Engineer: The site on the transcriptional repressor NrdR mixes greasy side chains with acidic and basic ones, so a binder has to cover the former while accommodating the latter. Here are the sequences.

Target: MKCPFCGESETKVIDSRESDEQTRRRRECEKCSKRFTTYEKVENVNIIVLKKDGKKETFDIEKIRKGIEKAAEKRLEKEKIDSIVEVIEQKLRSMETNEIDSKKIGEEVMNQLKKVDKVSYIRFASVYREFTDVDEFKLEVEKLLKKNKGEGK

Starting minibinder: GDEYFEKDIKIIEGLFKVAYKELKETKDKGIFDRFVEKIEDPEIKEALKLGFELIKNGGDEELMKKFRKLSFKESDDIMVVVIELLEFIREAN

In silico complex, binder last:
């Protein structure tokens, strides 16, 4: 790590503190003896989303967050939405592949919403599945009512 | 925004159609009236009754016109209550 004061590449760690999200290191320059603090975070592995048309794009967790925020508008608190987004990101990043079908991402969002809010689930599903008739809609209502009756609500 | 609100109207129509079918098929013919009595908000009560009358009479376009005037809050409340009605019907069966 280069010293930010003199550019010396030889710096030593004199203290380290760990947290769940980062490592804080106090460093001292070998040349000028000035001290500074650095932070280390794990670089997120890039997930590639495989779209229906065969195109690929970089996974963007904020797209997922915005979709959930719209479906759950005025129904879920920010903290609950943050928790859901975190669970989804963790599940996707824990997969053995870094290329994920966009269909699987939508299914994971729906699985999490089903556990916490039935209206948010239906709203998200209506955009994601693009229902064309009542029979398709009935199938989603069946999934919602059978598996979440009394769980969490 | 606008795409989610338009979807809300279609969701409400679909929920009413599903609930109407289950109300017709249930052996407990008083179940709707008992559910409605528990509702405190008179506007929600009237929306439920109107929605089912429009579905019963095949007036899907009339239902759409009625619910296009709803605020986001009102459409949200209607979705909640129809889902609760479906749960109520299924618990009784």
């Amino acid at each position: 790590m280069k010293c930010p004061f003199c550019g010396e590449s030889e710096t030593k760690v004199i203290d380290s503190r760990e947290s769940d999200e980062q490592t804080r290191r106090r460093r001292e320059c070998e040349k000028c003896s000035k001290r500074f603090t650095t932070y280390e975070k794990v670089e997120n592995v890039n997930i590639i989303v495989l779209k229906k048309d065969g195109k690929k794009e970089t996974f963007d967790i904020e797209k997922i967050r915005k979709g959930i925020e719209k479906a759950a508008e005025k129904r879920l608190e920010k903290e609950k939405i943050d928790s859901i987004v975190e669970v989804i990101e963790q599940k996707l990043r824990s997969m053995e592949t870094n290329e994920i079908d966009s269909k699987k991402i939508g299914e994971e969002v729906m699985n999490q919403l089903k556990k916490v809010d039935k209206v948010s689930y239906i709203r998200f599903a209506s955009v994601y599945r693009e229902f064309t008739d009542v029979d398709e809609f009935k199938l989603e209502v069946e999934k919602l009512l059978k598996k979440n009756k009394g769980e969490g609500k | 925004g606008d795409e989610y609100f338009e979807k809300d109207i279609k969701i409400i129509e679909g929920l009413f159609k599903v609930a109407y079918k289950e109300l017709k098929e249930t052996k407990d013919k008083g179940i709707f009236d008992r559910f409605v009595e528990k509702i405190e908000d008179p506007e929600i009560k009237e929306a439920l009754k109107l929605g089912f009358e429009l579905i019963k009479n095949g007036g899907d376009e009339e239902l759409m016109k009625k619910f296009r005037k709803l605020s986001f809050k009102e459409s949200d409340d209607i979705m909640v209550v129809v889902i609760e009605l479906l749960e109520f019907i299924r618990e009784a069966n």

Analyst: The structures here are computed, not measured, so every effect on binding is a prediction. The binder presents its first and fifth helices. On helix 1, Y4 rests against the target's K70, A71 and V127, while I11 and L15 meet the target's F137. The binder's D8 and D76 both form salt bridges with the target's R123, and the far end of helix 5 covers the target's L145.

Engineer: Is the binder predicted to bind better with Y4H+L15A?

Analyst: No, far worse. This candidate has no reliable modelled placement on the target. Both replacements shrink helix 1 side chains, at the contacts with the target's K70 and F137 respectively. Lost hydrophobic surface is a plausible cause, though either replacement could be responsible.

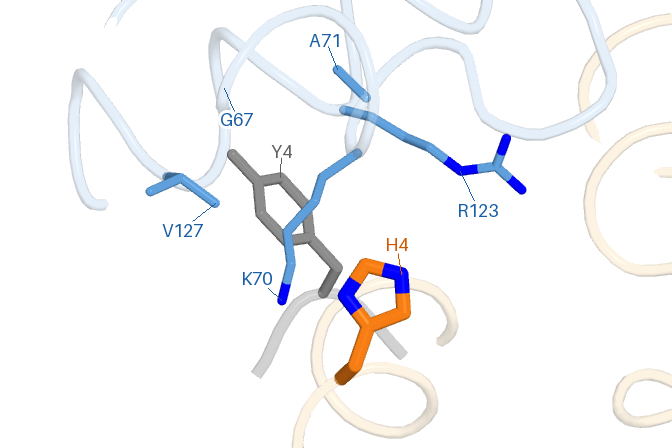
Y4H overlaid on the earlier pose near the target's K70, A71 and V127, with the old side chain gray, the new one orange and target residues blue. Throughout, dashed lines are the polar contacts of just the one model drawn; a bond that most other predictions lack is treated as absent in the text.

Engineer: What is the predicted verdict on G14W: help, hindrance or neither?

Analyst: A help. Glycine in helix 1 only grazes the target's F137, whereas tryptophan spreads across F131, T132, D133, V134 and F137. Its broad ring probably fills vacant space beside the target's aromatics, outweighing the contacts lost by the binder's K17 and F72. G14W joins the working design.

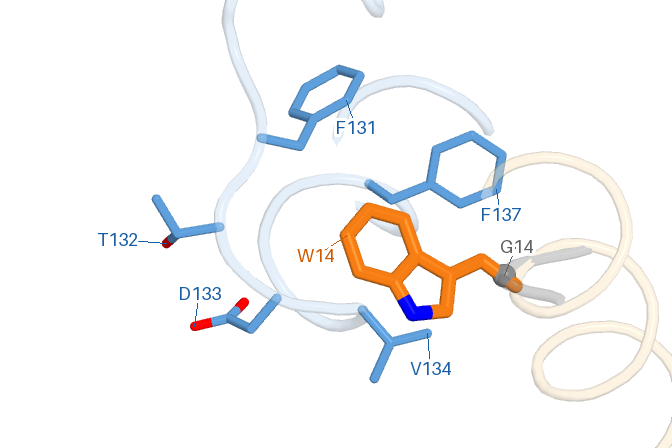
G14W with the target's F131, T132, D133, V134 and F137.

Engineer: Would swapping the working design for V18I+L86A improve predicted binding?

Analyst: No, a setback. On helix 1, isoleucine keeps valine's contact with the target's K138 and also reaches F137 and V141. On helix 5, alanine still touches the target's L145, but offers much less surface than leucine. That may be the cost, although the two effects cannot be separated.

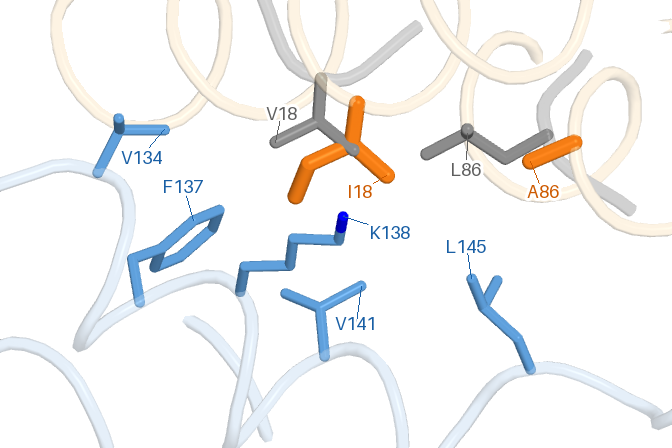
V18I+L86A with the target's F137, K138, V141 and L145.

Engineer: Does I11S give tighter binding in the model?

Analyst: No, about the same. Isoleucine lies against the target's I122, R123, S126 and F137. Serine keeps F137 and hydrogen-bonds to S126, while the binder's M79 picks up I122. Those gains may offset the smaller side chain. The working design retains I11.

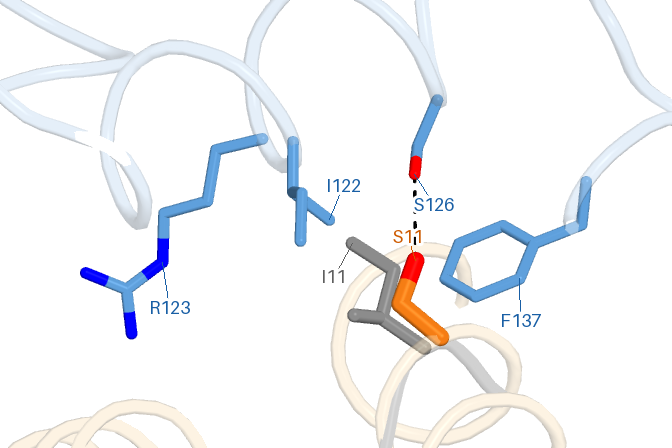
I11S with the target's I122, R123, S126 and F137.

Engineer: How do the predictions judge K7R+R90Y?

Analyst: As a help. On helix 1, arginine settles onto the target's V127, which lysine only brushes. On helix 5, tyrosine keeps the contact with the target's L145 and adds K146; a neutral ring may suit that leucine and its basic neighbours better than arginine does. Elsewhere, the binder's E22 pairs with K138, its I83 reaches L145, and its N93 makes a backbone hydrogen bond with K149, though W14 loses T132. Both replacements carry forward, with neither credited alone.

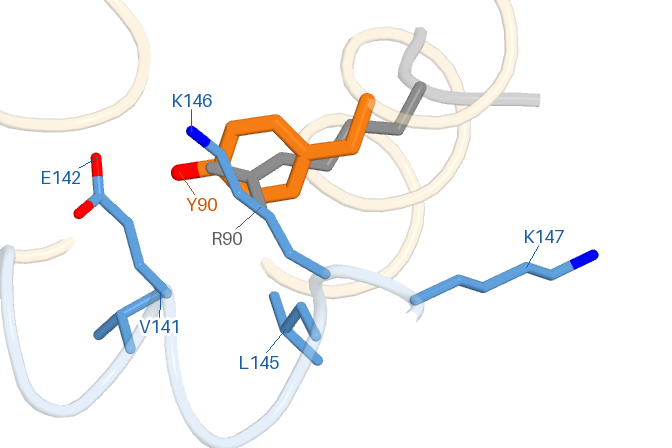
R90Y with the target's V141, E142, L145, K146 and K147.

Engineer: Would moving to V80E be an expected improvement?

Analyst: No, a lateral change. Valine on helix 5 scarcely reaches the target's R75 and V119. Glutamate forms a salt bridge with R75 and leans on V119, but the binder's N93 loses its hydrogen bond. A charge pair may gain little when both partners must give up water. V80 stays.

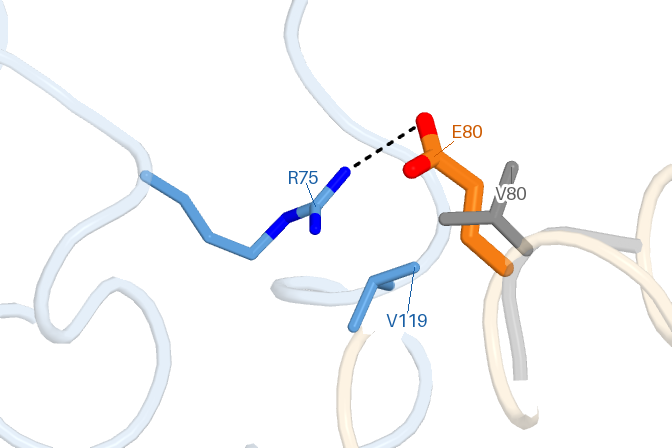
V80E with the target's R75 and V119.

Engineer: Is binding predicted to be better with F52M?

Analyst: No, about the same. This position is on helix 3, and neither side chain makes lasting contact with the target. The binder's K17 regains V134 as N93 lets go of K149. Methionine seems a tolerable hydrophobic substitute, but it is not adopted.

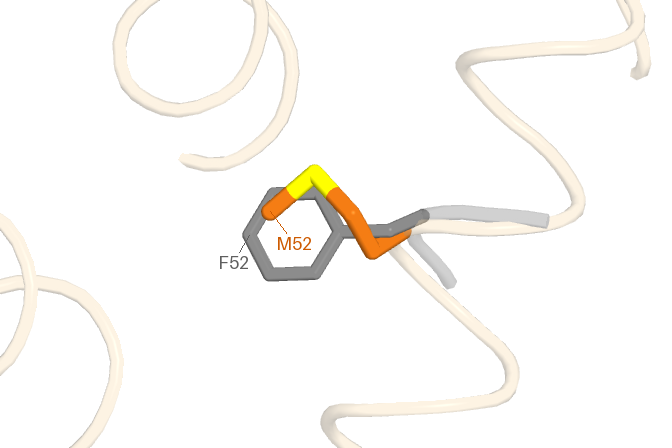
The binder's F52M replacement, with no target residue close enough to draw.

Engineer: Help, hindrance or neither for K21Q+L86I?

Analyst: Neither, really, by prediction. Glutamine on helix 1 gives up lysine's salt bridge with the target's D135. Isoleucine on helix 5 keeps L145 and adds V141, while the binder's I11 and E87 lose some packing. Gains and losses may cancel, or each may be small. The working design is unchanged.

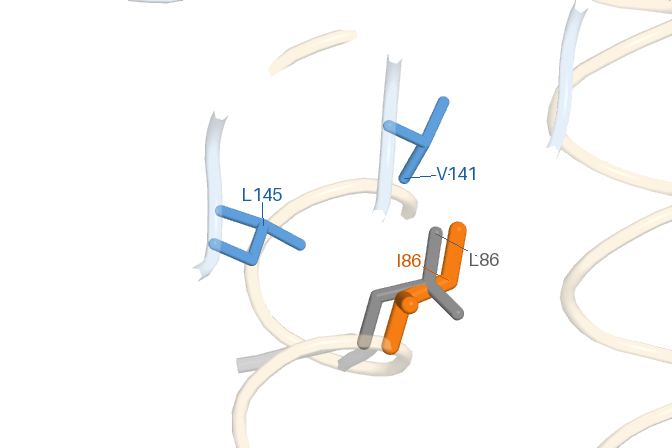
L86I with the target's V141 and L145.

Engineer: Would the Y4E candidate improve on the working design?

Analyst: No, it is a large predicted setback. Tyrosine lies against the target's K70, but glutamate finds no stable partner, and the binder sits differently. An acid near lysine sounds attractive, yet the useful interaction is probably a ring against lysine's hydrocarbon stem. Histidine's smaller, more polar ring could fall short too, though that candidate also carries L15A.

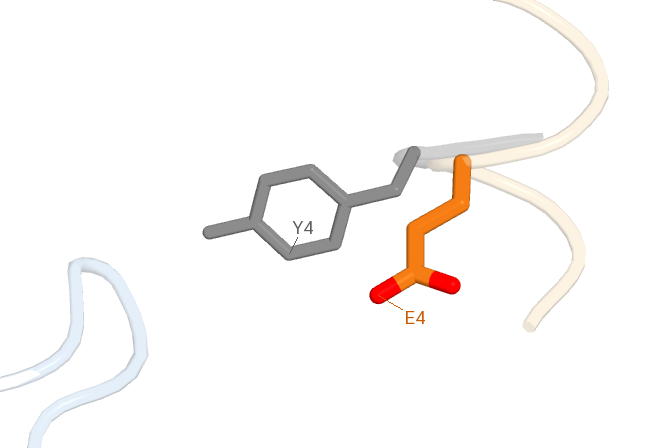
Y4E with the two designs superimposed and no target residue close enough to draw.

Engineer: Does the model show better binding with L15I+V18R?

Analyst: No, far worse, and the binding arrangement changes. The original leucine and valine both touch the target's F137. Isoleucine instead meets V141, while arginine lies along L145, pairs with E142 and comes near the like-charged K149. Leaving F137 probably costs more than the salt bridge returns, but I cannot assign that to one replacement.

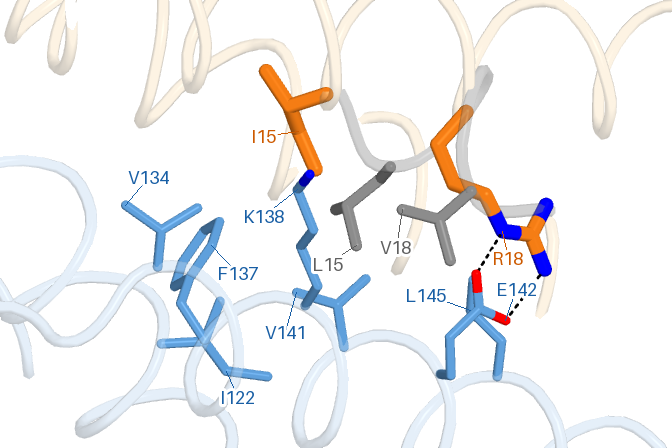
L15I+V18R with the target's F137, V141, E142 and L145.

Engineer: What is your verdict on F72R+E91K?

Analyst: Neither a predicted help nor a hindrance. On helix 5, phenylalanine rests on the target's K74 and glutamate just skims K147. Neither new side chain holds a target contact, and the binder's R7 shifts from V127 to the backbone of K70. These positions look peripheral, and neither replacement is kept.

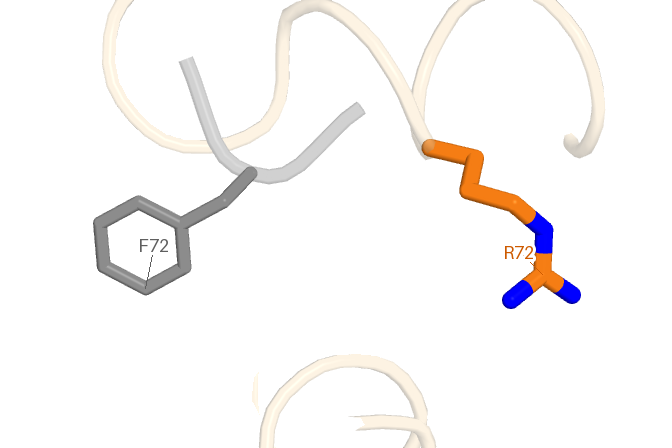
F72R with the two designs superimposed and no target residue close enough to draw.

Engineer: Would swapping in W14L+M79Y improve expected binding?

Analyst: No, a large setback. Leucine retains the target's F137 but loses tryptophan's reach to F131, D133 and V134. Tyrosine on helix 5 presses on the target's V119 and R123, which methionine hardly touches. Given what G14W gains alone, losing the ring is the likelier cause, though tyrosine's bulk may contribute.

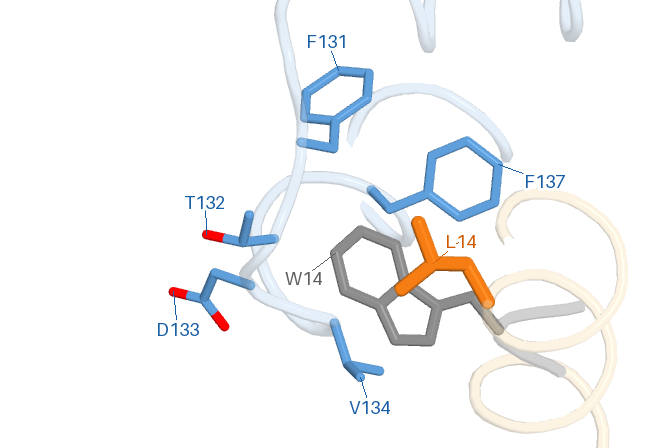
W14L with the target's F131, D133, V134 and F137.

Engineer: Does M79I on its own bind better in the prediction?

Analyst: No, about the same. Isoleucine makes firmer contact with the target's V119 than methionine does, while the binder's N93 loses its hydrogen bond. A little extra packing here appears insufficient to matter, so M79 remains.

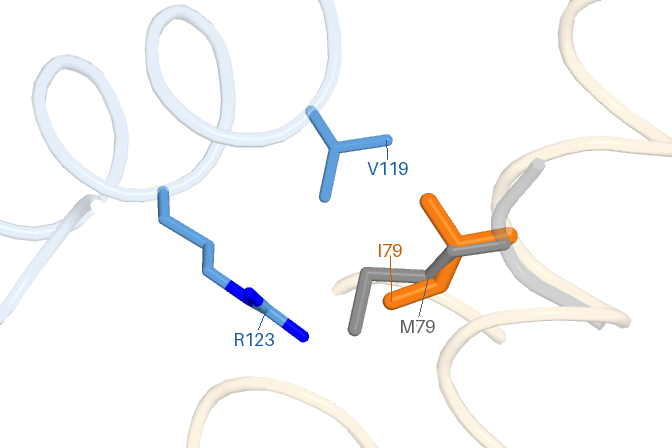
M79I with the target's V119 and R123.

Engineer: And the predicted verdict on I31F?

Analyst: A severe hindrance, with no dependable placement for the binder. I31 is on helix 2 and has no persistent contact with the target, so interface contacts do not explain this. The larger ring might disturb the packing between the binder's own helices.

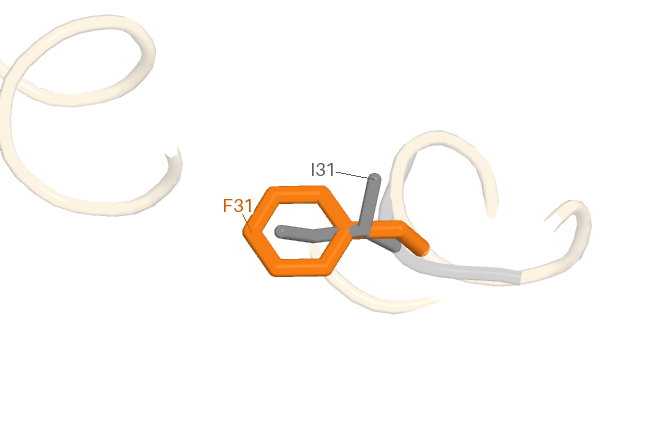
I31F overlaid on the earlier pose, with no target residue close enough to draw.

Engineer: Would F72R+V80E be an improvement on the working design?

Analyst: No, the model makes it a lateral change. Glutamate again pairs with the target's R75, while arginine again gives up phenylalanine's contact with K74. This agrees with the earlier candidates carrying either replacement, suggesting that neither interaction is decisive. Neither carries forward.

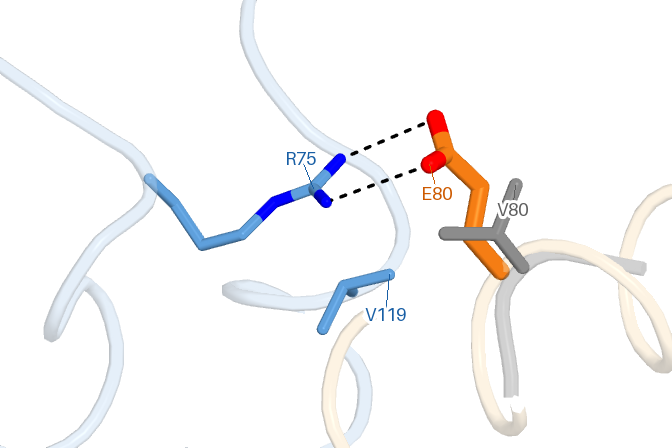
V80E beside the target's R75 and V119.

Engineer: Is the binder expected to bind better with I11G+E25I?

Analyst: No, far worse. Glycine loses isoleucine's packing on the target's I122, R123 and F137, and only brushes S126. Binder position 25 stays clear of the target either way. Since serine is tolerated at 11, size alone is an incomplete explanation: glycine also lacks the hydroxyl and can loosen a helix. E25I may share the blame.

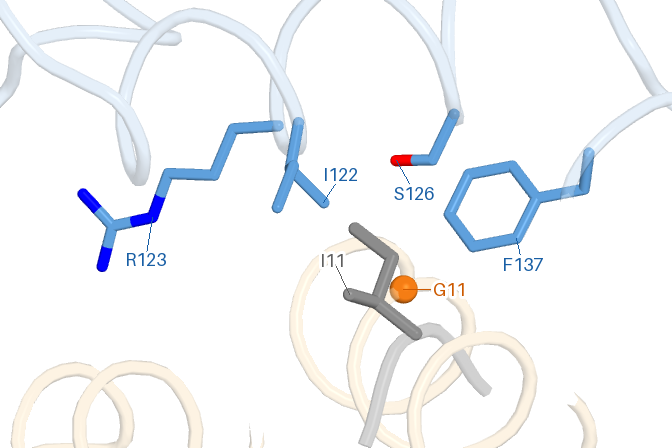
I11G with the target's I122, R123, S126 and F137.

Engineer: Help, hindrance or neither for V80P?

Analyst: A large predicted hindrance. Valine's light touch on the target's R75 and V119 disappears, and the binder takes up another position. Glutamate is tolerated here, which points to the backbone: proline lacks the amide hydrogen needed within a helix and probably distorts helix 5.

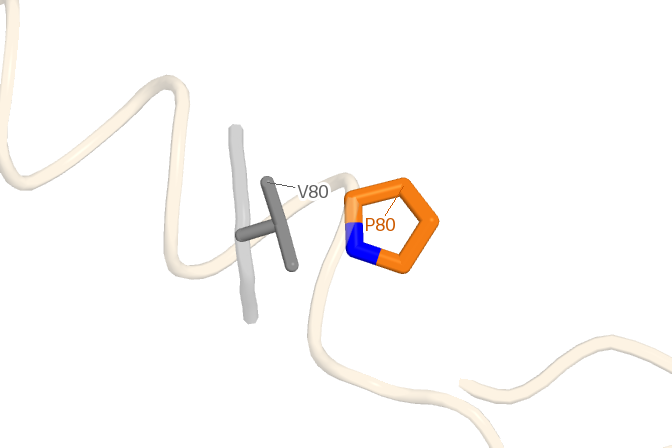
V80P with the two designs superimposed and no target residue close enough to draw.

Engineer: Which design comes out best overall?

Analyst: The one carrying K7R+G14W+R90Y. It is predicted to bind far better than the starting design, and its interface is modelled with confidence.

Final sequence: GDEYFERDIKIIEWLFKVAYKELKETKDKGIFDRFVEKIEDPEIKEALKLGFELIKNGGDEELMKKFRKLSFKESDDIMVVVIELLEFIYEAN

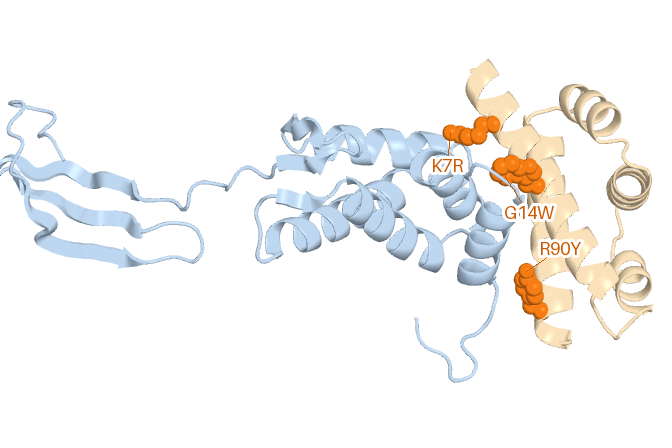
The whole final complex, with the target pale blue, the binder pale orange and side chains that differ from the start as orange spheres.

Engineer: So what does this target want from a binder?

Analyst: The predictions favor hydrophobic coverage around the target's F137. The clearest gain is tryptophan at binder position 14, which also reaches F131 and V134. Beside it, the best design keeps the aliphatic I11, L15 and V18, although serine can serve at 11. They also favor tyrosine at binder position 4, against the target's K70.

On helix 5, the binder's I83, L86 and Y90 cover the target's L145. Isoleucine appears acceptable at 86, and Y90 is supported only together with R7. The binder's acidic D8, D76 and E87 complement the target's R123, R75 and K118, though no candidate tests their importance. Binder positions 52 and 72 appear more forgiving, and an extra salt bridge from 80 brings no predicted gain.

The predictions argue against glutamate at 4, proline at 80 and phenylalanine at 31. With less certainty, because these come from paired replacements, they also disfavor glycine at 11, a smaller side chain at 14, 15 or 86, and arginine at 18.